# A minibinder against a bacterial MOSC domain-containing protein

The target is a MOSC domain-containing protein from bacteria.

Target sequence: MNGIVKDILLAEKAGNALFSQHTAELHAGKGIVGDRYYLSQGTFSQTLKELPDFEVTLIEQEQIDKFNSTTGLTYSGADFRRNLVTKNININELVGKDFFVGKVKLRGIRLCEPCAHLSAMIGVQVLEHMVHKAGLRAQIIVGGEIHISDLITG

Starting binder: MTEAERIGNNYYKLSEAKYLLSLREKTGDEKFDEALKELVDEFKRTEPDDASSEESREVIRRFAAL

Computed backbone of the complex, before any changes:
Amino acid sequence: MNGIVKDILLAEKAGNALFSQHTAELHAGKGIVGDRYYLSQGTFSQTLKELPDFEVTLIEQEQIDKFNSTTGLTYSGADFRRNLVTKNININELVGKDFFVGKVKLRGIRLCEPCAHLSAMIGVQVLEHMVHKAGLRAQIIVGGEIHISDLITG
Amino acid sequence: MTEAERIGNNYYKLSEAKYLLSLREKTGDEKFDEALKELVDEFKRTEPDDASSEESREVIRRFAAL
């Protein structure tokens, strides 16, 4: 069973709300054109700043739905601040693996976990309910254009 | 900081540590060791007594085996 891209979400600047786009251009080693982290450095110390953990983030719509059902809240993918909202795929299993979004090749790097910044924006319940469910950080191995409804294949 | 915030922050650091450990184990490159040691020392100092405790102990063990 193949996954699909349900939404593509970007913000031009850090702190901006994310907005939905039908398409996005992914550049290997650089990130998503027009997104706040494009041409960014990694999240680690100065000596490790080139590690490729900043380029693309994904989250499962199913995990967002479960969070909302459990908490009574109505947050969207944009509120979780991840780039790609997926359906029908277990993205946690993609850590350390190559996979495709349309013709673009990604590599799962590590899980996104809830952080203090996210909890300040959408509430402390994210820290309690979204551990190991808040997304995946991925590296772009082969770039290109992606679209809403693109297949995600392993 | 609430207990939920502390637990969440611990898992956030575990995500970083597991990734750096995997790179260190695959490459043998010691450039990861300073960051790993800081994370491992923090896990040892806090000795989490929560759902993350098993993961923290595994990270400590893997670092010690390098």
């Amino acid at each position: 069973m193949n996954g699909i891209v349900k939404d593509i979400l970007l913000a031009e600047k850090a702190g901006n709300a994310l907005f939905s786009q039908h398409t996005a251009e992914l550049h290997a080693g650089k990130g998503i054109v027009g997104d706040r982290y494009y041409l960014s450095q990694g999240t680690f110390s100065q000596t490790l700043k080139e590690l490729p953990d900043f380029e693309v983030t994904l989250i499962e719509q199913e995990q967002i739905d479960k969070f909302n059902s459990t908490t009574g809240l109505t947050y969207s993918g944009a509120d979780f601040r991840r780039n790609l909202v997926t359906k029908n795929i277990n993205i946690n299993e993609l850590v350390g693996k190559d996979f495709f979004v349309g013709k673009v090749k990604l590599r799962g790097i590590r899980l996104c976990e809830p952080c203090a910044h996210l909890s300040a924006m959408i509430g402390v319940q994210v820290l309690e309910h979204m551990v190991h469910k808040a997304g995946l950080r991925a590296q772009i191995i082969v770039g290109g254009e992606i679209h809403i409804s693109d297949l995600i294949t392993g | 900081m609430t207990e939920a915030e502390r637990i969440g922050n611990n898992y956030y650091k575990l995500s970083e540590a597991k990734y750096l450990l995997s790179l260190r184990e695959k490459t043998g490159d010691e450039k990861f060791d300073e960051a790993l040691k800081e994370l491992v020392d923090e896990f040892k100092r806090t000795e989490p007594d929560d759902a993350s405790s098993e993961e923290s102990r595994e990270v400590i063990r893997r670092f010690a085996a390098l």

All structures and outcomes described here are computed predictions, and none has been tested by experiment.

## Along the binder's first helix

Trial 1 makes the substitutions E5Y/L20E, and computed binding goes down sharply against the template, meaning the best design so far, here the starting binder. Both positions lie in the first helix, where Glu5 rests against target Leu127 and Leu20 against target Phe44 and Leu48. The variant cannot be placed reliably on the target, so its contacts are unknown. Putting a charged glutamate beside hydrophobic side chains is a plausible cost, but its effect cannot be separated from that of the bulky Tyr5. Neither substitution is kept.

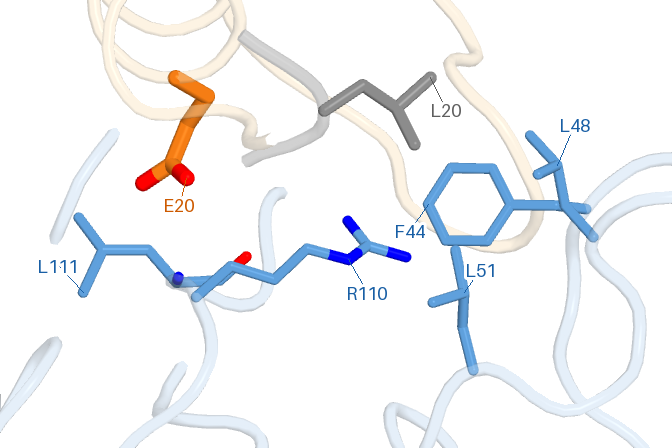
L20E is shown near target Phe44, Leu48, Leu51, Arg110 and Leu111, with the variant laid onto the template's pose, the old side chain gray, the new one orange and target residues blue. The close-ups each come from a single predicted structure, whose polar contacts are dashed; a bond that most other predictions lack is treated as absent in the text.

Trial 2 introduces N9S, which is expected to hurt. Binder Asn9 has no consistent partner on the target, and the model is unsure how the serine variant docks. The substitution exchanges one small polar side chain for a smaller one, and the contacts do not explain the loss. The template keeps Asn9.

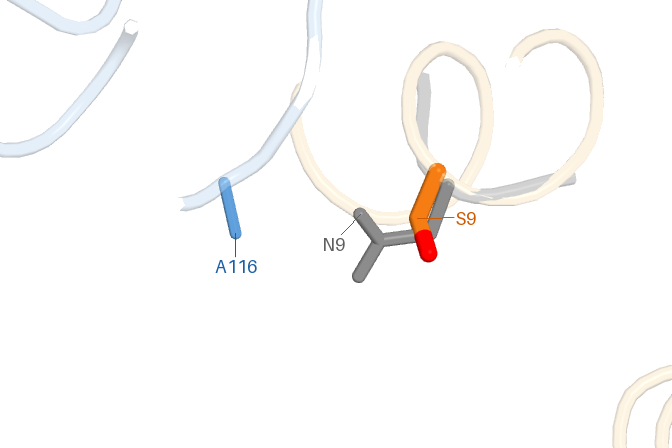
N9S is shown beside target Ala116.

Trial 3 combines E16Q/E55S and is inferior by the score. In the template, Glu16 of the first helix lies against target Phe44, while Glu55 of the third helix forms a hydrogen bond with target His132. Serine may be too short to reach that histidine. However, the variant has no trustworthy binding arrangement, and this trial alone cannot divide the effect between the substitutions. The pair is set aside.

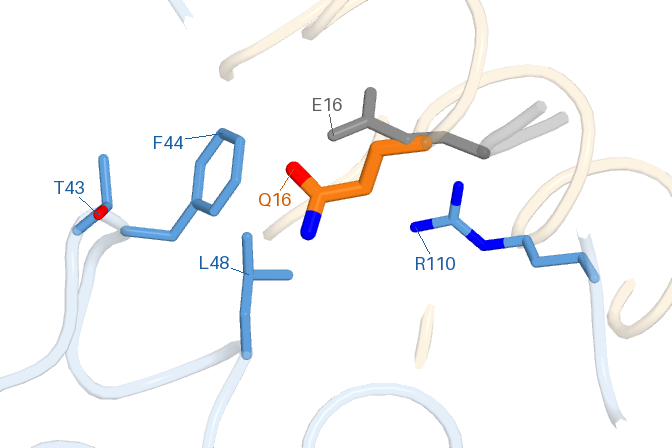
E16Q is shown with target Thr43, Phe44, Leu48 and Arg110.

In trial 4, L20I makes the design less likely to bind, by the model. Binder Leu20 meets target Phe44 and Leu48, whereas the placement of Ile20 is uncertain. Isoleucine has the same size and similar hydrophobicity, but it branches closer to the backbone, which changes its reach and restricts it within a helix. This patch therefore seems sensitive to shape as well as polarity, and Leu20 stays.

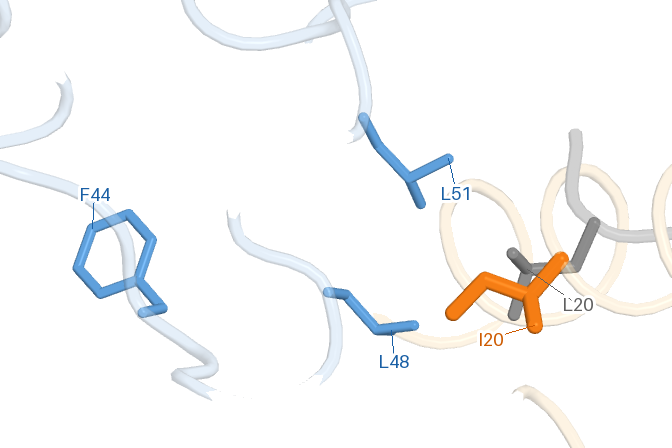
L20I is shown with target Phe44, Leu48 and Leu51.

## Facing target His132, Leu51 and Arg110

Trial 5 tests Y11K, which is predicted to destabilize the complex severely. The ring of binder Tyr11 sits against target Glu113, Val131 and His132. A lysine might seem a natural partner for that glutamate, yet the model finds no dependable fit for the variant. A broad, flat ring probably covers this surface in a way that a thin, charged chain cannot. Tyr11 is retained.

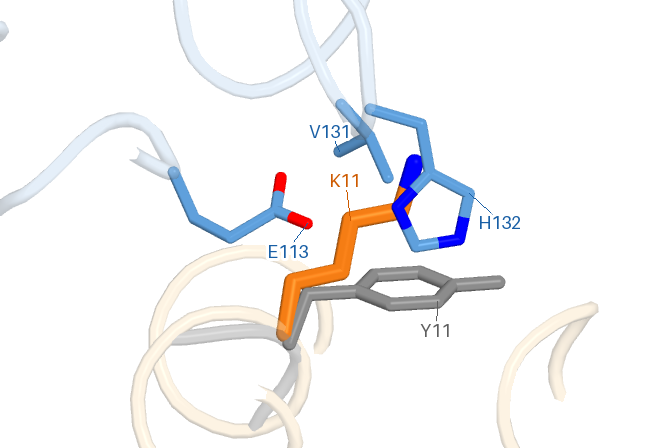
Y11K is overlaid on the template's pose beside target Glu113, Val131 and His132.

With L23F in trial 6, computed binding goes down a long way. Binder Leu23, late in the first helix, touches target Leu51, and no reliable contacts can be read for its replacement. Phenylalanine is also hydrophobic, but its ring is larger and more rigid, so it may crowd a space that suits leucine. The template is unchanged.

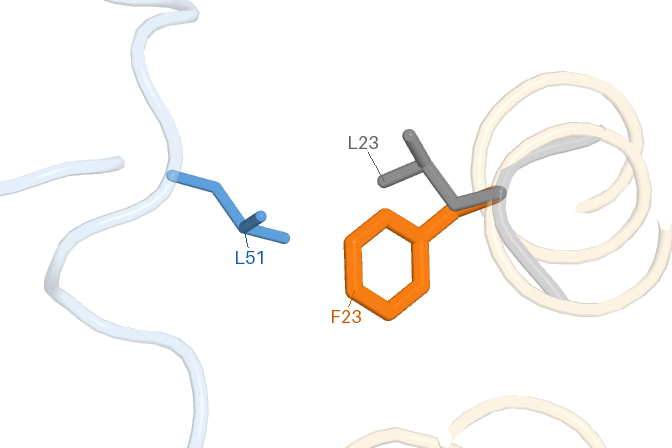
L23F is overlaid on the template's pose next to target Leu51.

Trial 7 pairs N9Y/S15Y, and the result is far inferior by the score. Binder Asn9 has no regular contact to lose, but Ser15 forms hydrogen bonds with target Arg110 and the backbone of target Leu111. A serine that reaches the target's backbone implies a close approach, probably with little room for tyrosine. That remains an inference, since the variant's docking is unresolved and Tyr9 may also contribute. Both substitutions are dropped.

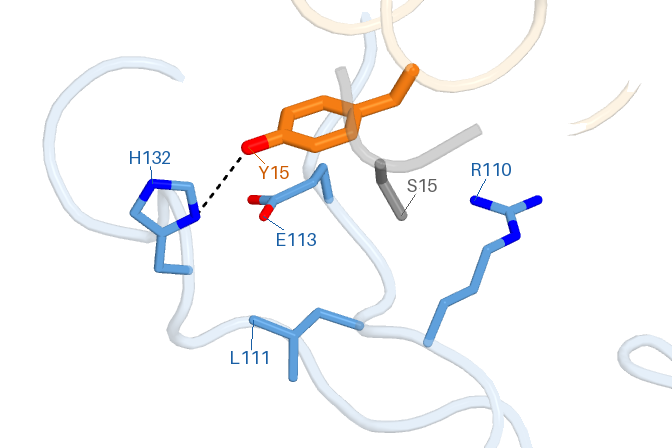
S15Y is shown with target Arg110, Leu111, Glu113 and His132.

## The target loop around Phe44 and Leu48

Trial 8 makes E16Q alone, and it is predicted to stabilize the complex. Binder Gln16 keeps the contact that glutamate has with target Phe44 and adds hydrogen bonds to the side chain and backbone of target Thr43. An amide can donate hydrogen bonds as well as accept them, which a charged carboxylate cannot, and this likely explains the gain. Elsewhere, binder Glu5 loses target Leu127 and binder Tyr12 loses target Glu113.

E16Q enters the template. Because trial 3 differs from this variant only by E55S, its loss now points to the serine at position 55.

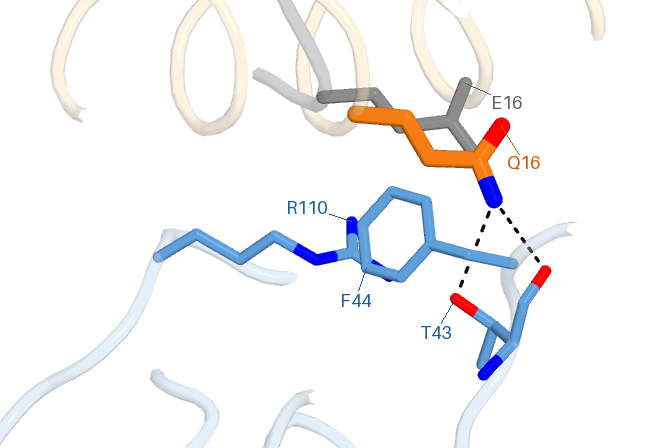
E16Q is shown beside target Thr43, Phe44 and Arg110.

Trial 9 adds G8A/F32Y, and computed binding goes up. Binder Gly8 only grazes target Pro114, Ser119 and Leu127, whereas the methyl group of Ala8 settles against that leucine. Alanine also favors a helix more than glycine does. In the second helix, Tyr32 covers target Leu48 and Leu51 as Phe32 does.

Binder Ala4 gains a contact with target Glu128, and Glu5 and Tyr12 recover the partners lost in trial 8, although the hydrogen bond from Glu55 to target His132 drops out. Neither substitution can be credited alone, and both join the template.

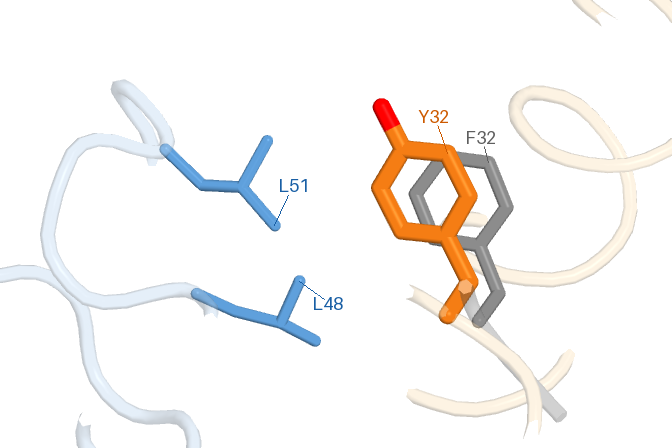
F32Y is shown with target Leu48 and Leu51.

In trial 10, A4G/Y11W is expected to hurt badly. Binder Gly4 gives up alanine's contact with target Glu128 and merely brushes target Leu127. Trp11 keeps tyrosine's target partners, Glu113, Val131 and His132. Further along the helix, Gln16, Tyr19 and Leu20 all lose target Phe44, while Tyr19 gains contact with target Leu51. The larger ring may shift the helix, or glycine may loosen its start, but the trial cannot distinguish these explanations. Neither substitution is carried forward.

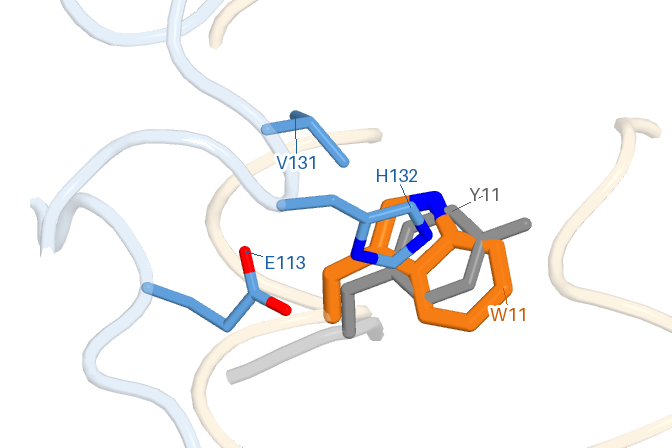
Y11W is shown with target Glu113, Val131 and His132.

Trial 11 tests Y32W, leaving the design much less likely to bind, by the model. Locally the change looks attractive: binder Trp32 retains target Leu48 and Leu51 and also reaches target Glu50, while Tyr19 and Leu20 gain contact with target Leu51. However, Gln16, Tyr19 and Leu20 again separate from target Phe44. Accommodating the larger ring at the edge may cost more valuable packing at the center. Tyr32 remains.

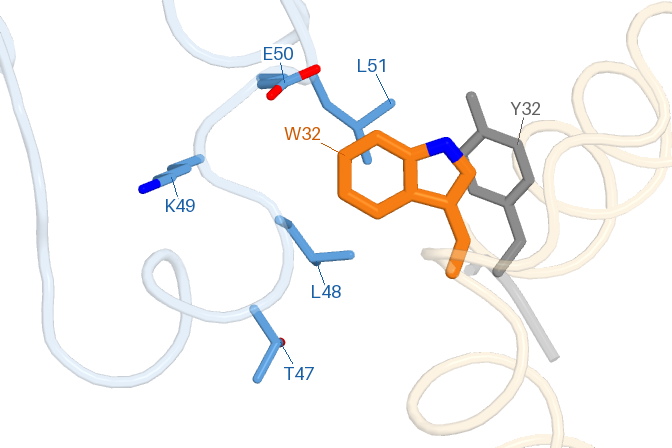
Y32W is shown along target Thr47, Leu48, Lys49, Glu50 and Leu51.

Y32P, in trial 12, is predicted to destabilize the complex greatly. Where binder Tyr32 lies across target Leu48 and Leu51, proline scarcely reaches Leu48, and the neighboring binder Lys31 loses that leucine too. Proline lacks both the aromatic surface and the backbone NH used in helical hydrogen bonding, so it may distort the second helix while removing packing. It is not adopted.

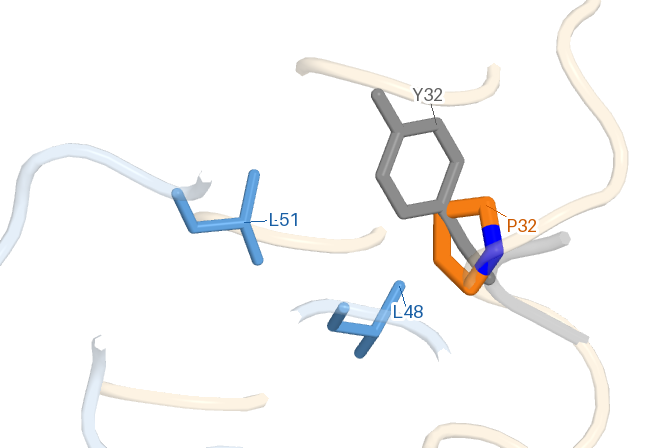
Y32P is shown with target Leu48 and Leu51.

## The target surface from Glu113 to Leu127

Trial 13 makes Y12F, which is inferior by the score. Binder Phe12 touches target Glu113 and Cys115 just as tyrosine does, so the local contacts do not account for the result. The differences appear further away, where Tyr19 gains target Asp53, and Gln16, Tyr19 and Leu20 lose target Phe44. This resembles trials 10 and 11 and suggests a shift in how the helix sits, though why removing a hydroxyl would cause one is unclear. The template stays as it is.

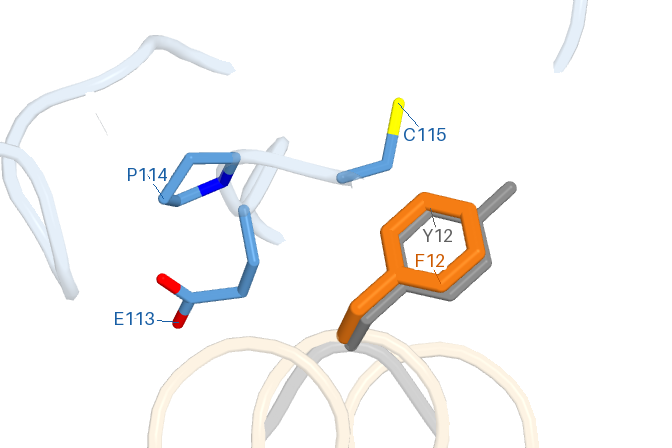
Y12F is shown with target Glu113, Pro114 and Cys115.

Trial 14 makes Y12G, and the variant is superior by the score. The tyrosine's packing against target Glu113 and Cys115 disappears, leaving Gly12 in only faint contact with target Arg110 and Glu113. The start of the binder helix also changes partners. Ala4 trades target Glu128 for Ser119 and Gly123, Glu5 trades target Leu127 for Ala116, and Ala8 eases away from target Leu127.

Removing the whole ring may let this end of the helix settle more favorably, and unlike Y12F it does not cost the contacts with target Phe44. That could outweigh glycine's usual penalty in a helix. Y12G joins the template.

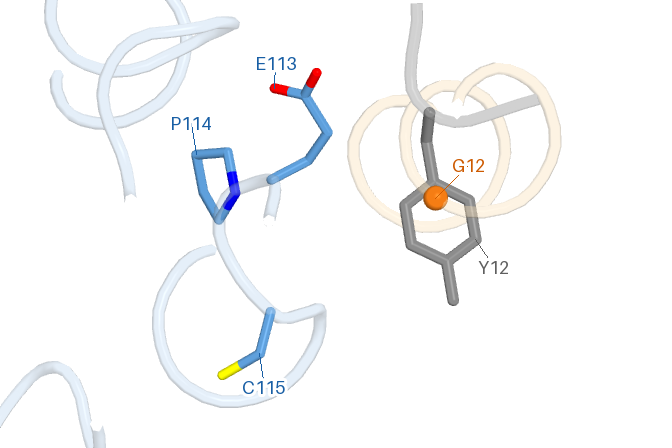
Y12G is shown with target Glu113, Pro114 and Cys115.

In trial 15, A8P sends computed binding steeply down. Binder Ala8 now only skims target Pro114, Cys115, Ala116, Ser119 and Leu127, so there is little direct packing to lose. The proline variant cannot be positioned with any certainty. A disrupted backbone is the likely cause, since this helix carries most of the interface. Ala8 is kept.

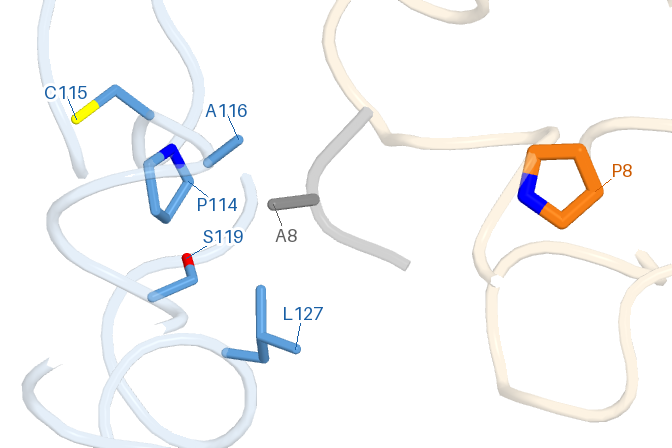
A8P is overlaid on the template's pose near target Pro114, Cys115, Ala116, Ser119 and Leu127.

Trial 16 introduces S15E, which is expected to hurt severely. Binder Ser15 still forms its hydrogen bonds with target Arg110 and the backbone of target Leu111. Glutamate could in principle pair with the arginine, but the model reaches no convincing arrangement for it. Together with trial 7, this suggests a tight site where a small hydroxyl fits and a longer side chain does not, even with a complementary charge. Ser15 stays.

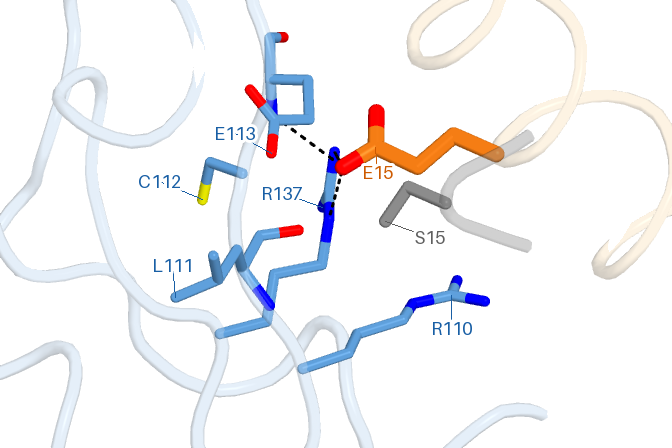
S15E is shown with target Arg110, Leu111, Cys112, Glu113 and Arg137.

Trial 17 tests A4L, and computed binding is essentially unchanged. Binder Ala4 contacts target Ser119, Gly123 and Val124. Leu4 keeps the glycine and valine but loses the serine, while binder Ala8 gains target Ala116. These exchanges may roughly cancel, so the extra bulk appears tolerated without a clear benefit. The template retains Ala4.

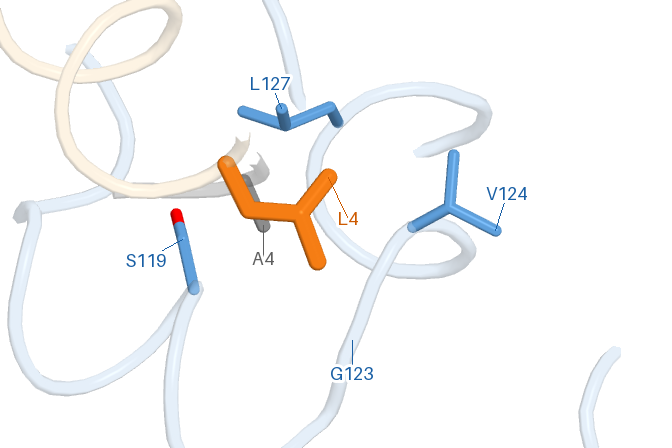
A4L is shown with target Ser119, Gly123, Val124 and Leu127.

## The interface as a whole

The best design comes from trial 14 and carries G8A/Y12G/E16Q/F32Y. It is far superior to the starting binder by the score, and its interface is predicted with confidence.

Final binder: MTEAERIANNYGKLSQAKYLLSLREKTGDEKYDEALKELVDEFKRTEPDDASSEESREVIRRFAAL

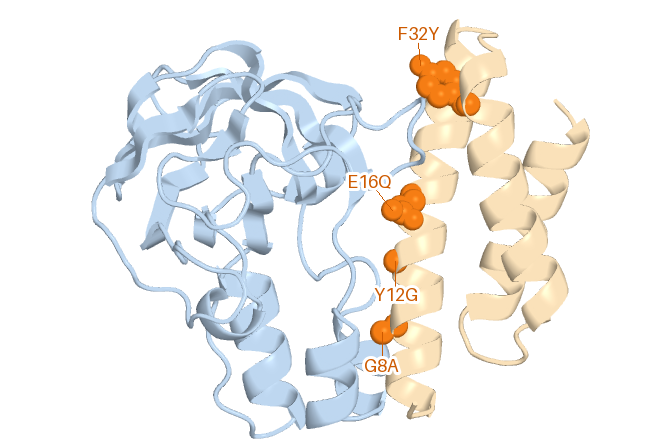
The whole final complex is shown with the target pale blue, the binder pale orange and the side chains that differ from the start as orange spheres.

The predictions favor a binder whose first helix carries most of the interface. Its polar anchors are a small Ser15, bonded to target Arg110 and the Leu111 backbone, and the amide of Gln16, bonded to target Thr43. Aromatic Tyr11 covers target Glu113, Val131 and His132. Tyr19, which is never varied, spans target Phe44, Leu51, Ile109 and Arg110. Leucines at binder positions 20 and 23 suit the hydrophobic patch of target Phe44, Leu48 and Leu51.

Near the start of that helix, the model favors glycine over a ring at position 12 and accepts alanine or leucine at position 4. Binder Glu5 lies against target Ala116 and Ala120, and Ile7 against target Leu127. The other helices supply Tyr32 against target Leu48 and Glu55, whose hydrogen bond to target His132 is present in the final prediction.

The predictions argue against proline at binder positions 8 and 32, lysine at 11, long side chains at 15, isoleucine at 20, extra bulk at 23 or 32, and serine at 55. They also favor keeping Gln16, Tyr19 and Leu20 against target Phe44, since the variants that lose this packing fare worse even when they gain contacts elsewhere.